# Substitutions in a nanobody against Cyclin Q

Target, Cyclin Q: MEAIGHDSCGRGDAARGSVGRPAPEARVHFRVTRFIMEAGVKLGMHSIPIATACTIYHKFFCEINVDAYDPYLVAMSSLYLAGKVEEQHLRTRDIINVSNRYFHPGSEPLELDAHFWALRDSIVQCELLVLRVLRFQVSFQHPHKIYTMDTEIP

Starting nanobody: QVQLVESGGGSVQAGGSLRLSCAASGYIDSNSNMAWFRQAPGKGDERVAVIMRRDGITNYADSVKGRFTISQDNAKNTVYLQMNSLKPEDTALYYCASYRLGPGLRLHSNWGQGTQVTVSS

Here is the predicted structure of the unmutated complex.
Amino acid sequence: MEAIGHDSCGRGDAARGSVGRPAPEARVHFRVTRFIMEAGVKLGMHSIPIATACTIYHKFFCEINVDAYDPYLVAMSSLYLAGKVEEQHLRTRDIINVSNRYFHPGSEPLELDAHFWALRDSIVQCELLVLRVLRFQVSFQHPHKIYTMDTEIP
Amino acid sequence: QVQLVESGGGSVQAGGSLRLSCAASGYIDSNSNMAWFRQAPGKGDERVAVIMRRDGITNYADSVKGRFTISQDNAKNTVYLQMNSLKPEDTALYYCASYRLGPGLRLHSNWGQGTQVTVSS
């Protein structure tokens, strides 16, 4: 088991236990981060947009209790937002279909009906929430870009 | 089991206004979206407006932007659709839904039976 987000909040001085985080929450974030990476690859995303999606996901849960929102919903919305931020725009239809195959291997493609509209709305509405929680600060810098920064990272 | 009951439909002349209500009987998870859909004769369903229950974030179909407003009163477990500048094209059965995405893309949803809106020219 690899715990990627073994609490990246430590640099943000998070009061949510960036050190010694309970094992059940860390297991959730490990599973969901693995999902982000696997789905991102299947969506054709390059490594930087996938890393951005993981960063968005972790920063969201530095501010928001994991029990408040479905972490897989936040993950799908983080992929959607990361694609926009990194100029590799994704369609919600593709995110939904890739995610459906992840959870239900071998299933038929989903129909474009009222149910599908509801899935799309869930992702788009959550993306807007993620933007609000991050205060629209979604242009993340790699460490080597610090010397040319026009965006601050807390 | 949650029941959603729409009211406020009726007939109105073009340019007029109507306000639809959707009252929920029972608990709706705060992580749910509430939405209005419509079905016009001979057409498929269109999602008209959606509001995230917890945070009030809204979204609208392009066909109704600037004319329709979704709102909620969580204390009354009710969602509203204010429809202004109505056009004959807005004639449809309007129904509300609540939905929340659960694990594995399971959609936990409740759907109302709808209320008819008829806009005459």

All structures and outcomes here are computed predictions, untested by experiment. Numbering is sequential along each chain, not an antibody scheme.

The starting binder lay across a largely helical surface. Its CDR2 covered target Q125, L128, L129 and R132, while CDR1 reached A68 and Q125. In CDR3, Y99 hydrogen-bonded to target D121, L101 and L107 met L119, and L105 rested against M76, S99 and N100. Framework F37, R47 and W111 lay around target A114 and W117, with R47 also salt-bridging to D121.

## Trial 1: I51L/M52L/I57L

In CDR2, I51 grazed target Q125, M52 packed against it, and I57 covered L128, L129 and R132. Swapping in three leucines left a weaker predicted binder, with no reliable pose. Since hydrophobicity was preserved, side-chain shape probably mattered.

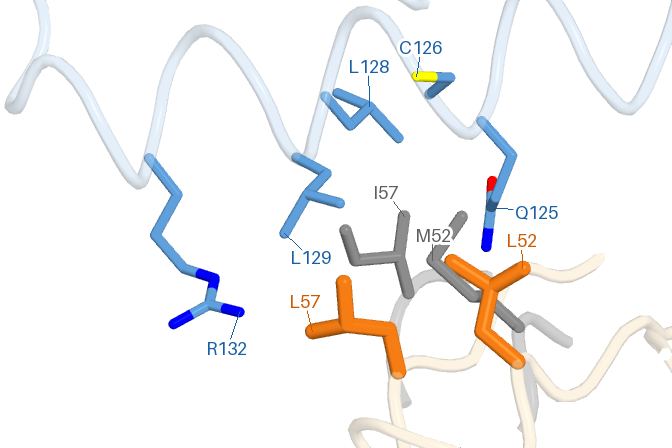
I57L and M52L near target Q125, L128, L129 and R132, with old side chains gray, new ones orange and target residues blue. These views use one predicted model apiece and draw its polar contacts as dashes; only those that persist from model to model count as bonds in the text.

## Trial 2: D55E/I57N

Binder D55 hydrogen-bonded to target Y69 and shared L129 with I57. The change helped predicted binding and became the current lead. E55 kept those contacts and added a salt bridge to target R132, which N57 also hydrogen-bonded. Polar partners for that arginine may explain the gain.

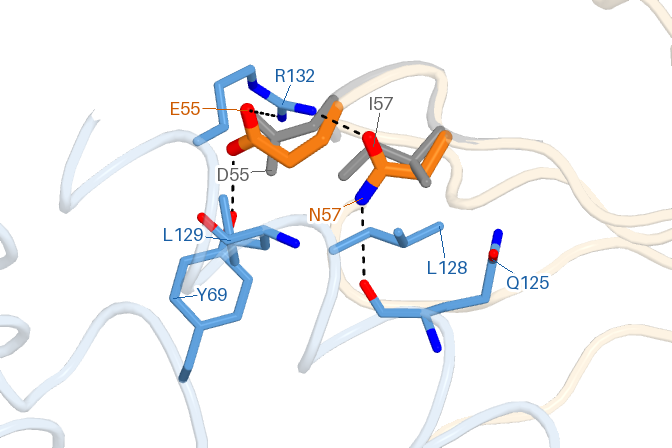
I57N and D55E near target Y69, Q125 and R132.

## Trial 3: T58V/L105S

Binder T58 skimmed target Q125 and L128; L105 lay against M76, S99, N100 and F103. With these substitutions, binding was expected to be far poorer. No dependable pose emerged; serine was plausibly too small and polar for the patch around M76.

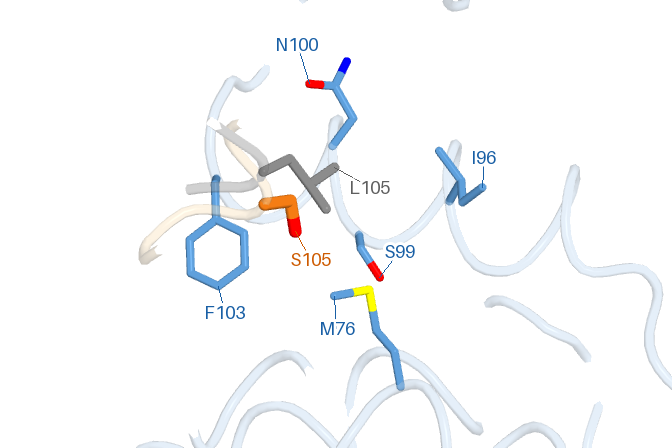
L105S near target M76, S99, N100 and F103.

## Trial 4: E55L/L107I

Binder E55 bonded to target Y69 and R132, while L107 touched H115 and A118. The pair was predicted to reduce affinity. I107 added target L119, but L55 only packed against L129 and R132. Losing the acid's polar bonds probably outweighed the added packing.

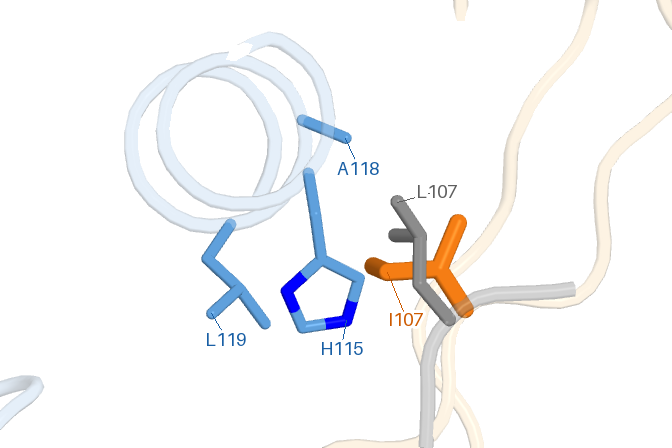
L107I near target H115, A118 and L119.

## Trial 5: R54G/N59I

In CDR2, R54 brushed target A68 and Y69, and N59 brushed V124 and Q125. The variant was modelled as a severely compromised binder and could not be placed reliably. Such light contacts did not explain the loss.

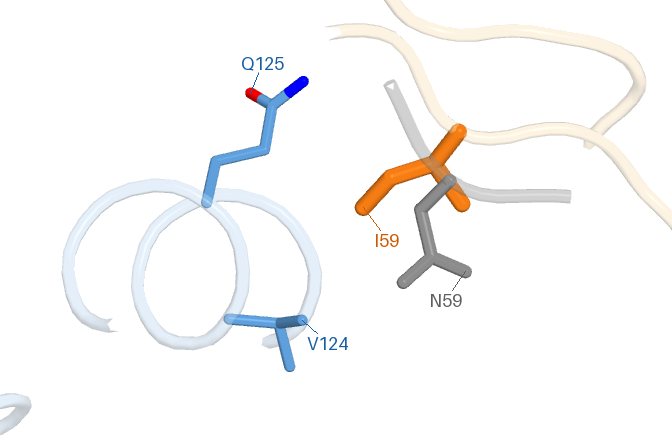
N59I near target V124 and Q125.

## Trial 6: N33H/Y99S/L101I

Binder N33 met target Q125, Y99 engaged A118 and D121, and L101 touched L119 and S122. Predicted binding became much weaker, with no trustworthy pose. Serine probably could not reach D121 as tyrosine had, though the other substitutions may have contributed.

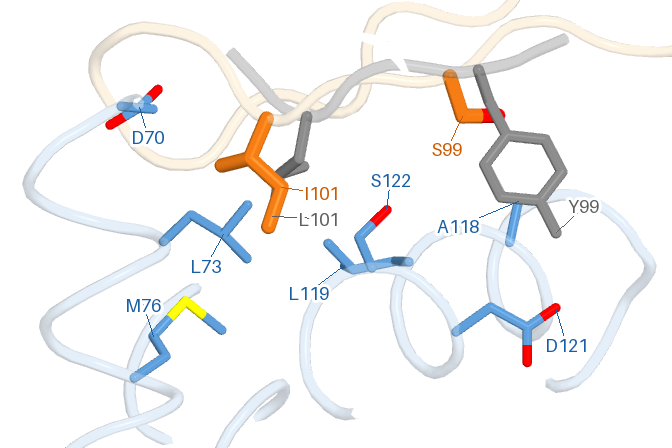
L101I and Y99S near target A118, L119, D121 and S122.

## Trial 7: I51V/R54L/P103S

All three binder residues were peripheral: I51 near target Q125, R54 near A68 and Y69, and CDR3's P103 near D70. Swapping them left a stronger predicted binder, which became the current lead. V51 and L54 stayed peripheral, while S103 hydrogen-bonded to D70. That bond, unavailable to proline, may have helped, but its effect was not isolated.

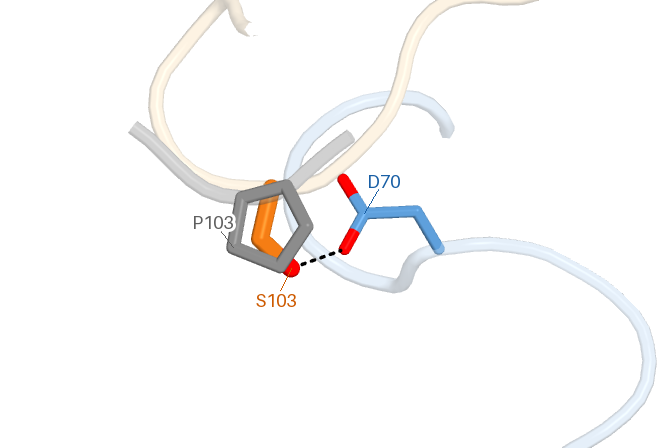
P103S beside target D70.

## Trial 8: E55D/N57I/L105F

Binder E55 paired with target R132, N57 bonded to Q125, and L105 occupied the M76 patch. Restoring the first two to their starting residues while enlarging the third helped predicted binding, and this became the current lead.

F105 kept leucine's contacts and added target I96, H104 and L119, including a backbone hydrogen bond with H104. D55 bonded to target Y69 and R132, and I57 again covered L129, although S103 lost its bond to D70. The aromatic ring probably filled the patch better, but the reversions may share the credit.

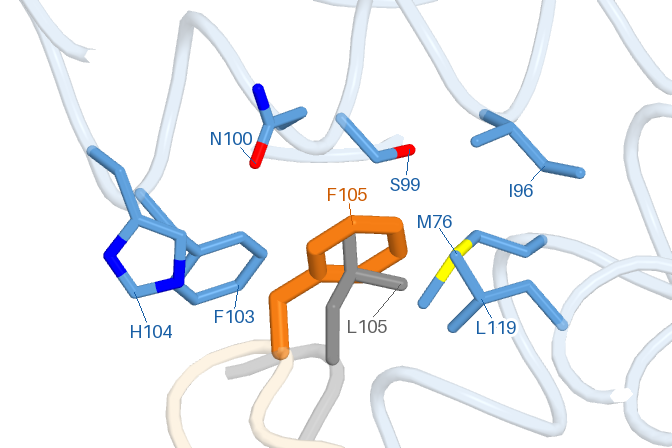
L105F among target M76, I96, F103, H104 and L119.

## Trial 9: N33Y/Y99L/L107F

Binder N33 and Y99 hydrogen-bonded to target Q125 and D121 respectively; L107 covered H115, A118 and L119. With all three replaced, binding was expected to be far poorer. The pose was uncertain. Leucine lacks tyrosine's hydroxyl, and the new rings may have crowded the target helix.

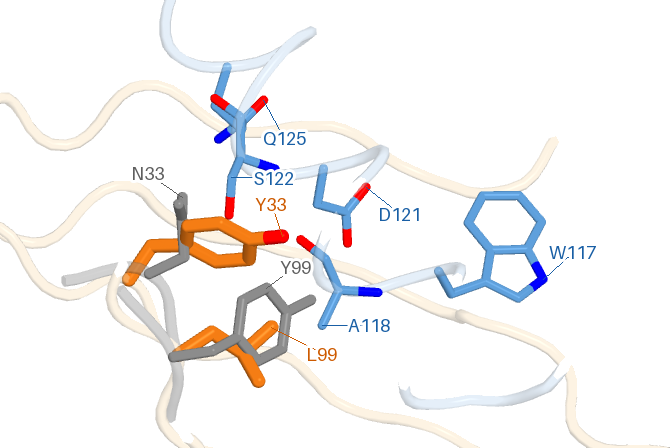
N33Y and Y99L, overlaid on the earlier design's pose, near target A118, D121 and Q125.

## Trial 10: G102V/S103L

Both CDR3 residues only grazed target D70. The substitutions were predicted to reduce affinity sharply and gave no reliable pose. Contacts offered little explanation; perhaps the loop needed glycine's backbone freedom.

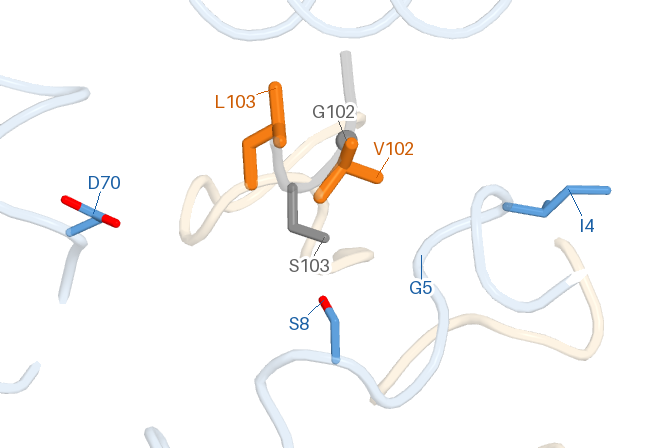
S103L and G102V near target I4, G5, S8 and D70.

## Trial 11: I57Y/L101M

Binder I57 covered target L128, L129 and R132, its backbone bonded to Q125; L101 met L119 and S122. The variant was modelled as a badly compromised binder. M101 added target L73, but Y57 touched only L128 and H144, and binder D55 lost Y69 and L129. Tyrosine's bulk probably unseated CDR2.

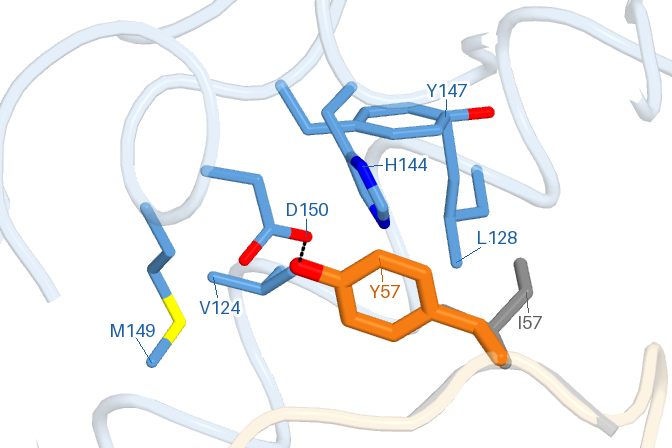
I57Y, with the old binder overlaid on the new pose, near target V124, L128 and H144.

## Trial 12: M52V/Y99W/R106Y

Binder M52 lay against target Q125 and L129, Y99 bonded to D121, and R106 skimmed H104. The variant was predicted to bind far less readily, and its placement was unresolved. Tryptophan, though aromatic, may not have reproduced tyrosine's hydrogen bond, and valine lacks methionine's reach.

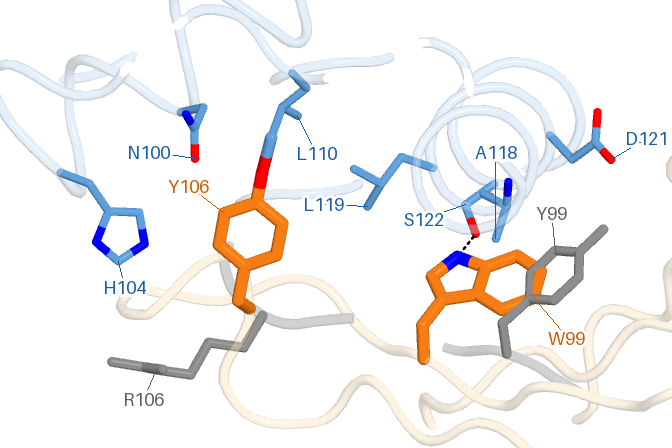
Y99W and R106Y near target H104, A118 and D121.

## Trial 13: Y99P/L107D

Binder Y99 and L107 together covered target H115, A118, L119 and D121. Swapping in proline and aspartate left a much weaker predicted binder without a dependable pose. Proline may have distorted CDR3, and a charge probably suited the nonpolar A118 and L119 poorly.

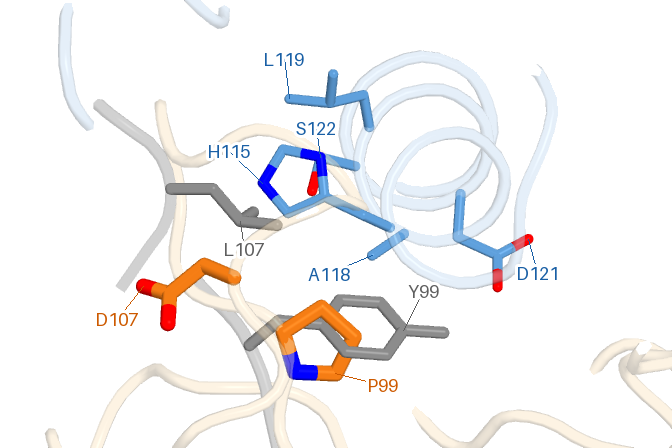
Y99P and L107D, overlaid on the earlier design's pose, near target A118, L119 and D121.

## Trial 14: V50Y/M52V/G102S

Binder V50 touched target D121 and Q125, M52 touched Q125 and L129, and G102 bordered D70. The change greatly hurt predicted binding. Y50 kept only D121 and V52 only Q125; binder N33 lost Q125, and R47 approached the like-charged target R120. Redistributing bulk probably spoiled the fit along this helix.

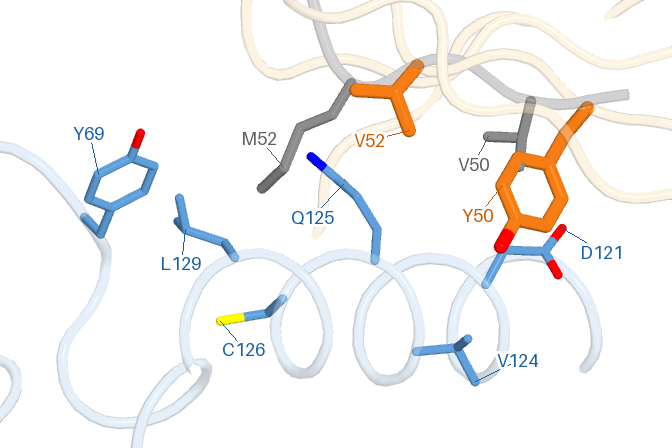
V50Y and M52V near target D121, Q125 and L129.

## Trial 15: L54I/S103R/F105V

Binder L54 and S103 grazed target Y69 and D70 respectively, while F105 filled the M76 patch. With these replaced, binding was expected to be far poorer. I54 packed against target Y69 and R103 reached D70, Y72 and F103, but V105 retained only S99, N100 and L119. Peripheral gains apparently could not replace the ring.

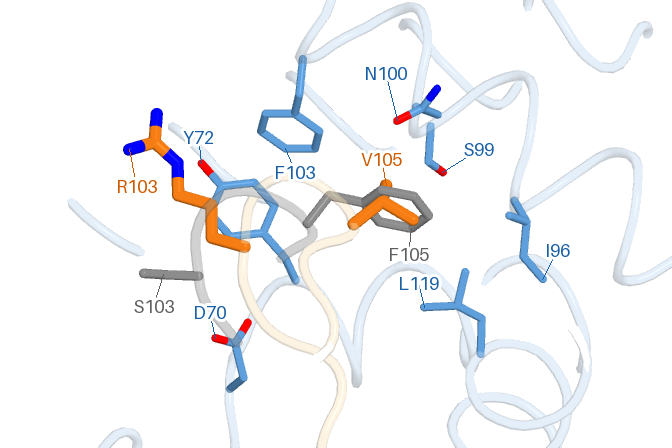
F105V and S103R near target D70, Y72, F103 and L119.

## Trial 16: L101M/L107E

Both binder leucines rested against target L119. The pair was predicted to reduce affinity steeply, leaving no credible pose. Like aspartate earlier, glutamate at 107 probably brought charge to a largely nonpolar surface, though methionine may also have fitted poorly.

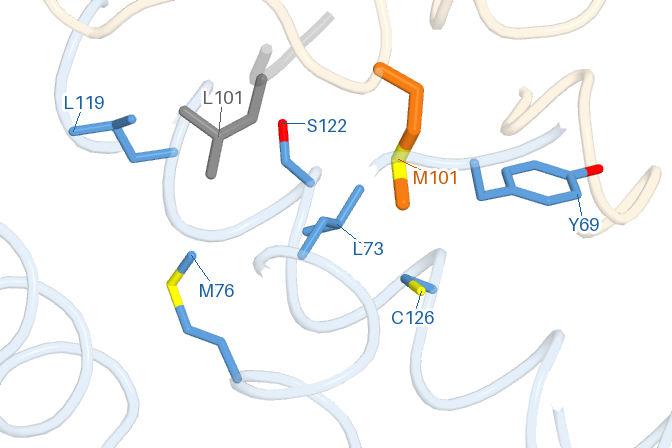
L101M, overlaid on the earlier design's pose, near target L73, L119 and S122.

## Trial 17: N33P/S103E

Binder N33 hydrogen-bonded to target Q125, and S103 bordered D70. The variant was modelled as a severely compromised binder. P33 touched D121 and Q125 without that bond, and binder N31 lost its bond to target A68. Proline may have disturbed CDR1, while E103, still at the edge of D70, risked charge repulsion.

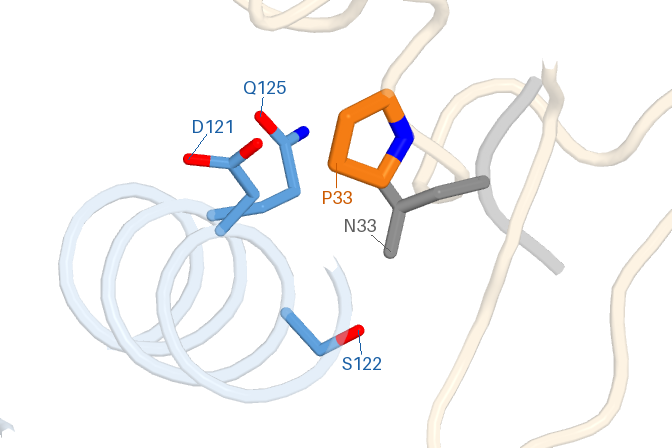
N33P near target D121, S122 and Q125.

## Trial 18: N31I/D55S/I57Y

Binder N31 bonded to the backbone of target A68, D55 to Y69 and R132, and I57's backbone to Q125. The variant was predicted to bind far less readily. The pose shifted and all those bonds disappeared, leaving I31 on target Y69, Y57 on L128, and S55 scarcely engaged. Lost polar anchors and added bulk probably acted together.

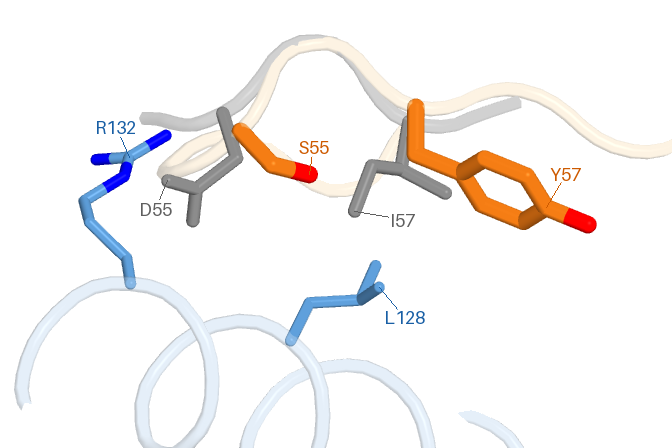
I57Y and D55S, with the old binder overlaid on the new pose, near target L128 and R132.

## The final design: I51V/R54L/P103S/L105F

The design from trial 8 was best overall and was predicted to bind far better than the start.

Final nanobody: QVQLVESGGGSVQAGGSLRLSCAASGYIDSNSNMAWFRQAPGKGDERVAVVMRLDGITNYADSVKGRFTISQDNAKNTVYLQMNSLKPEDTALYYCASYRLGSGFRLHSNWGQGTQVTVSS

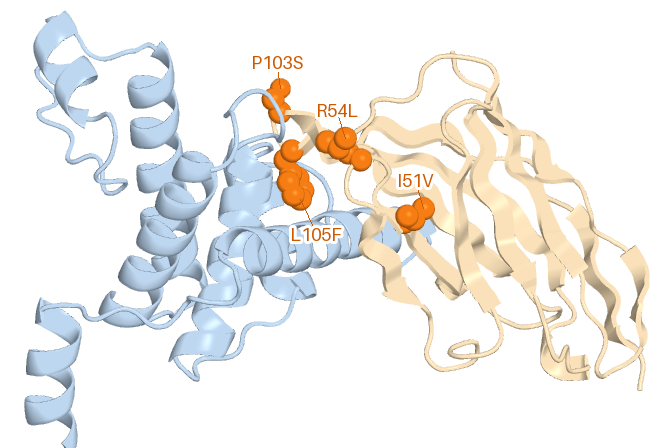
The final complex, with the target pale blue, the binder pale orange and side chains differing from the start as orange spheres.

## What Cyclin Q wants from a binder

Every trial combined substitutions, so preferences at single positions remain inferences. In CDR3, the predictions favored a large hydrophobic residue at 105, best phenylalanine, against target M76, I96 and F103. They also favored leucines at 101 and 107 around target L119, and tyrosine at 99 joining framework R47 at target D121. Every variant lacking Y99 fared far worse.

In CDR2, the predictions favored an acid at 55 facing target Y69 and R132, and isoleucine or asparagine at 57. Binder V50, M52 and CDR1's N33 were best retained around target Q125. The things to avoid were small residues at 105, acids at 107, tyrosine at 50 or 57, and replacing G102. Even swaps between leucine and isoleucine could not be assumed harmless.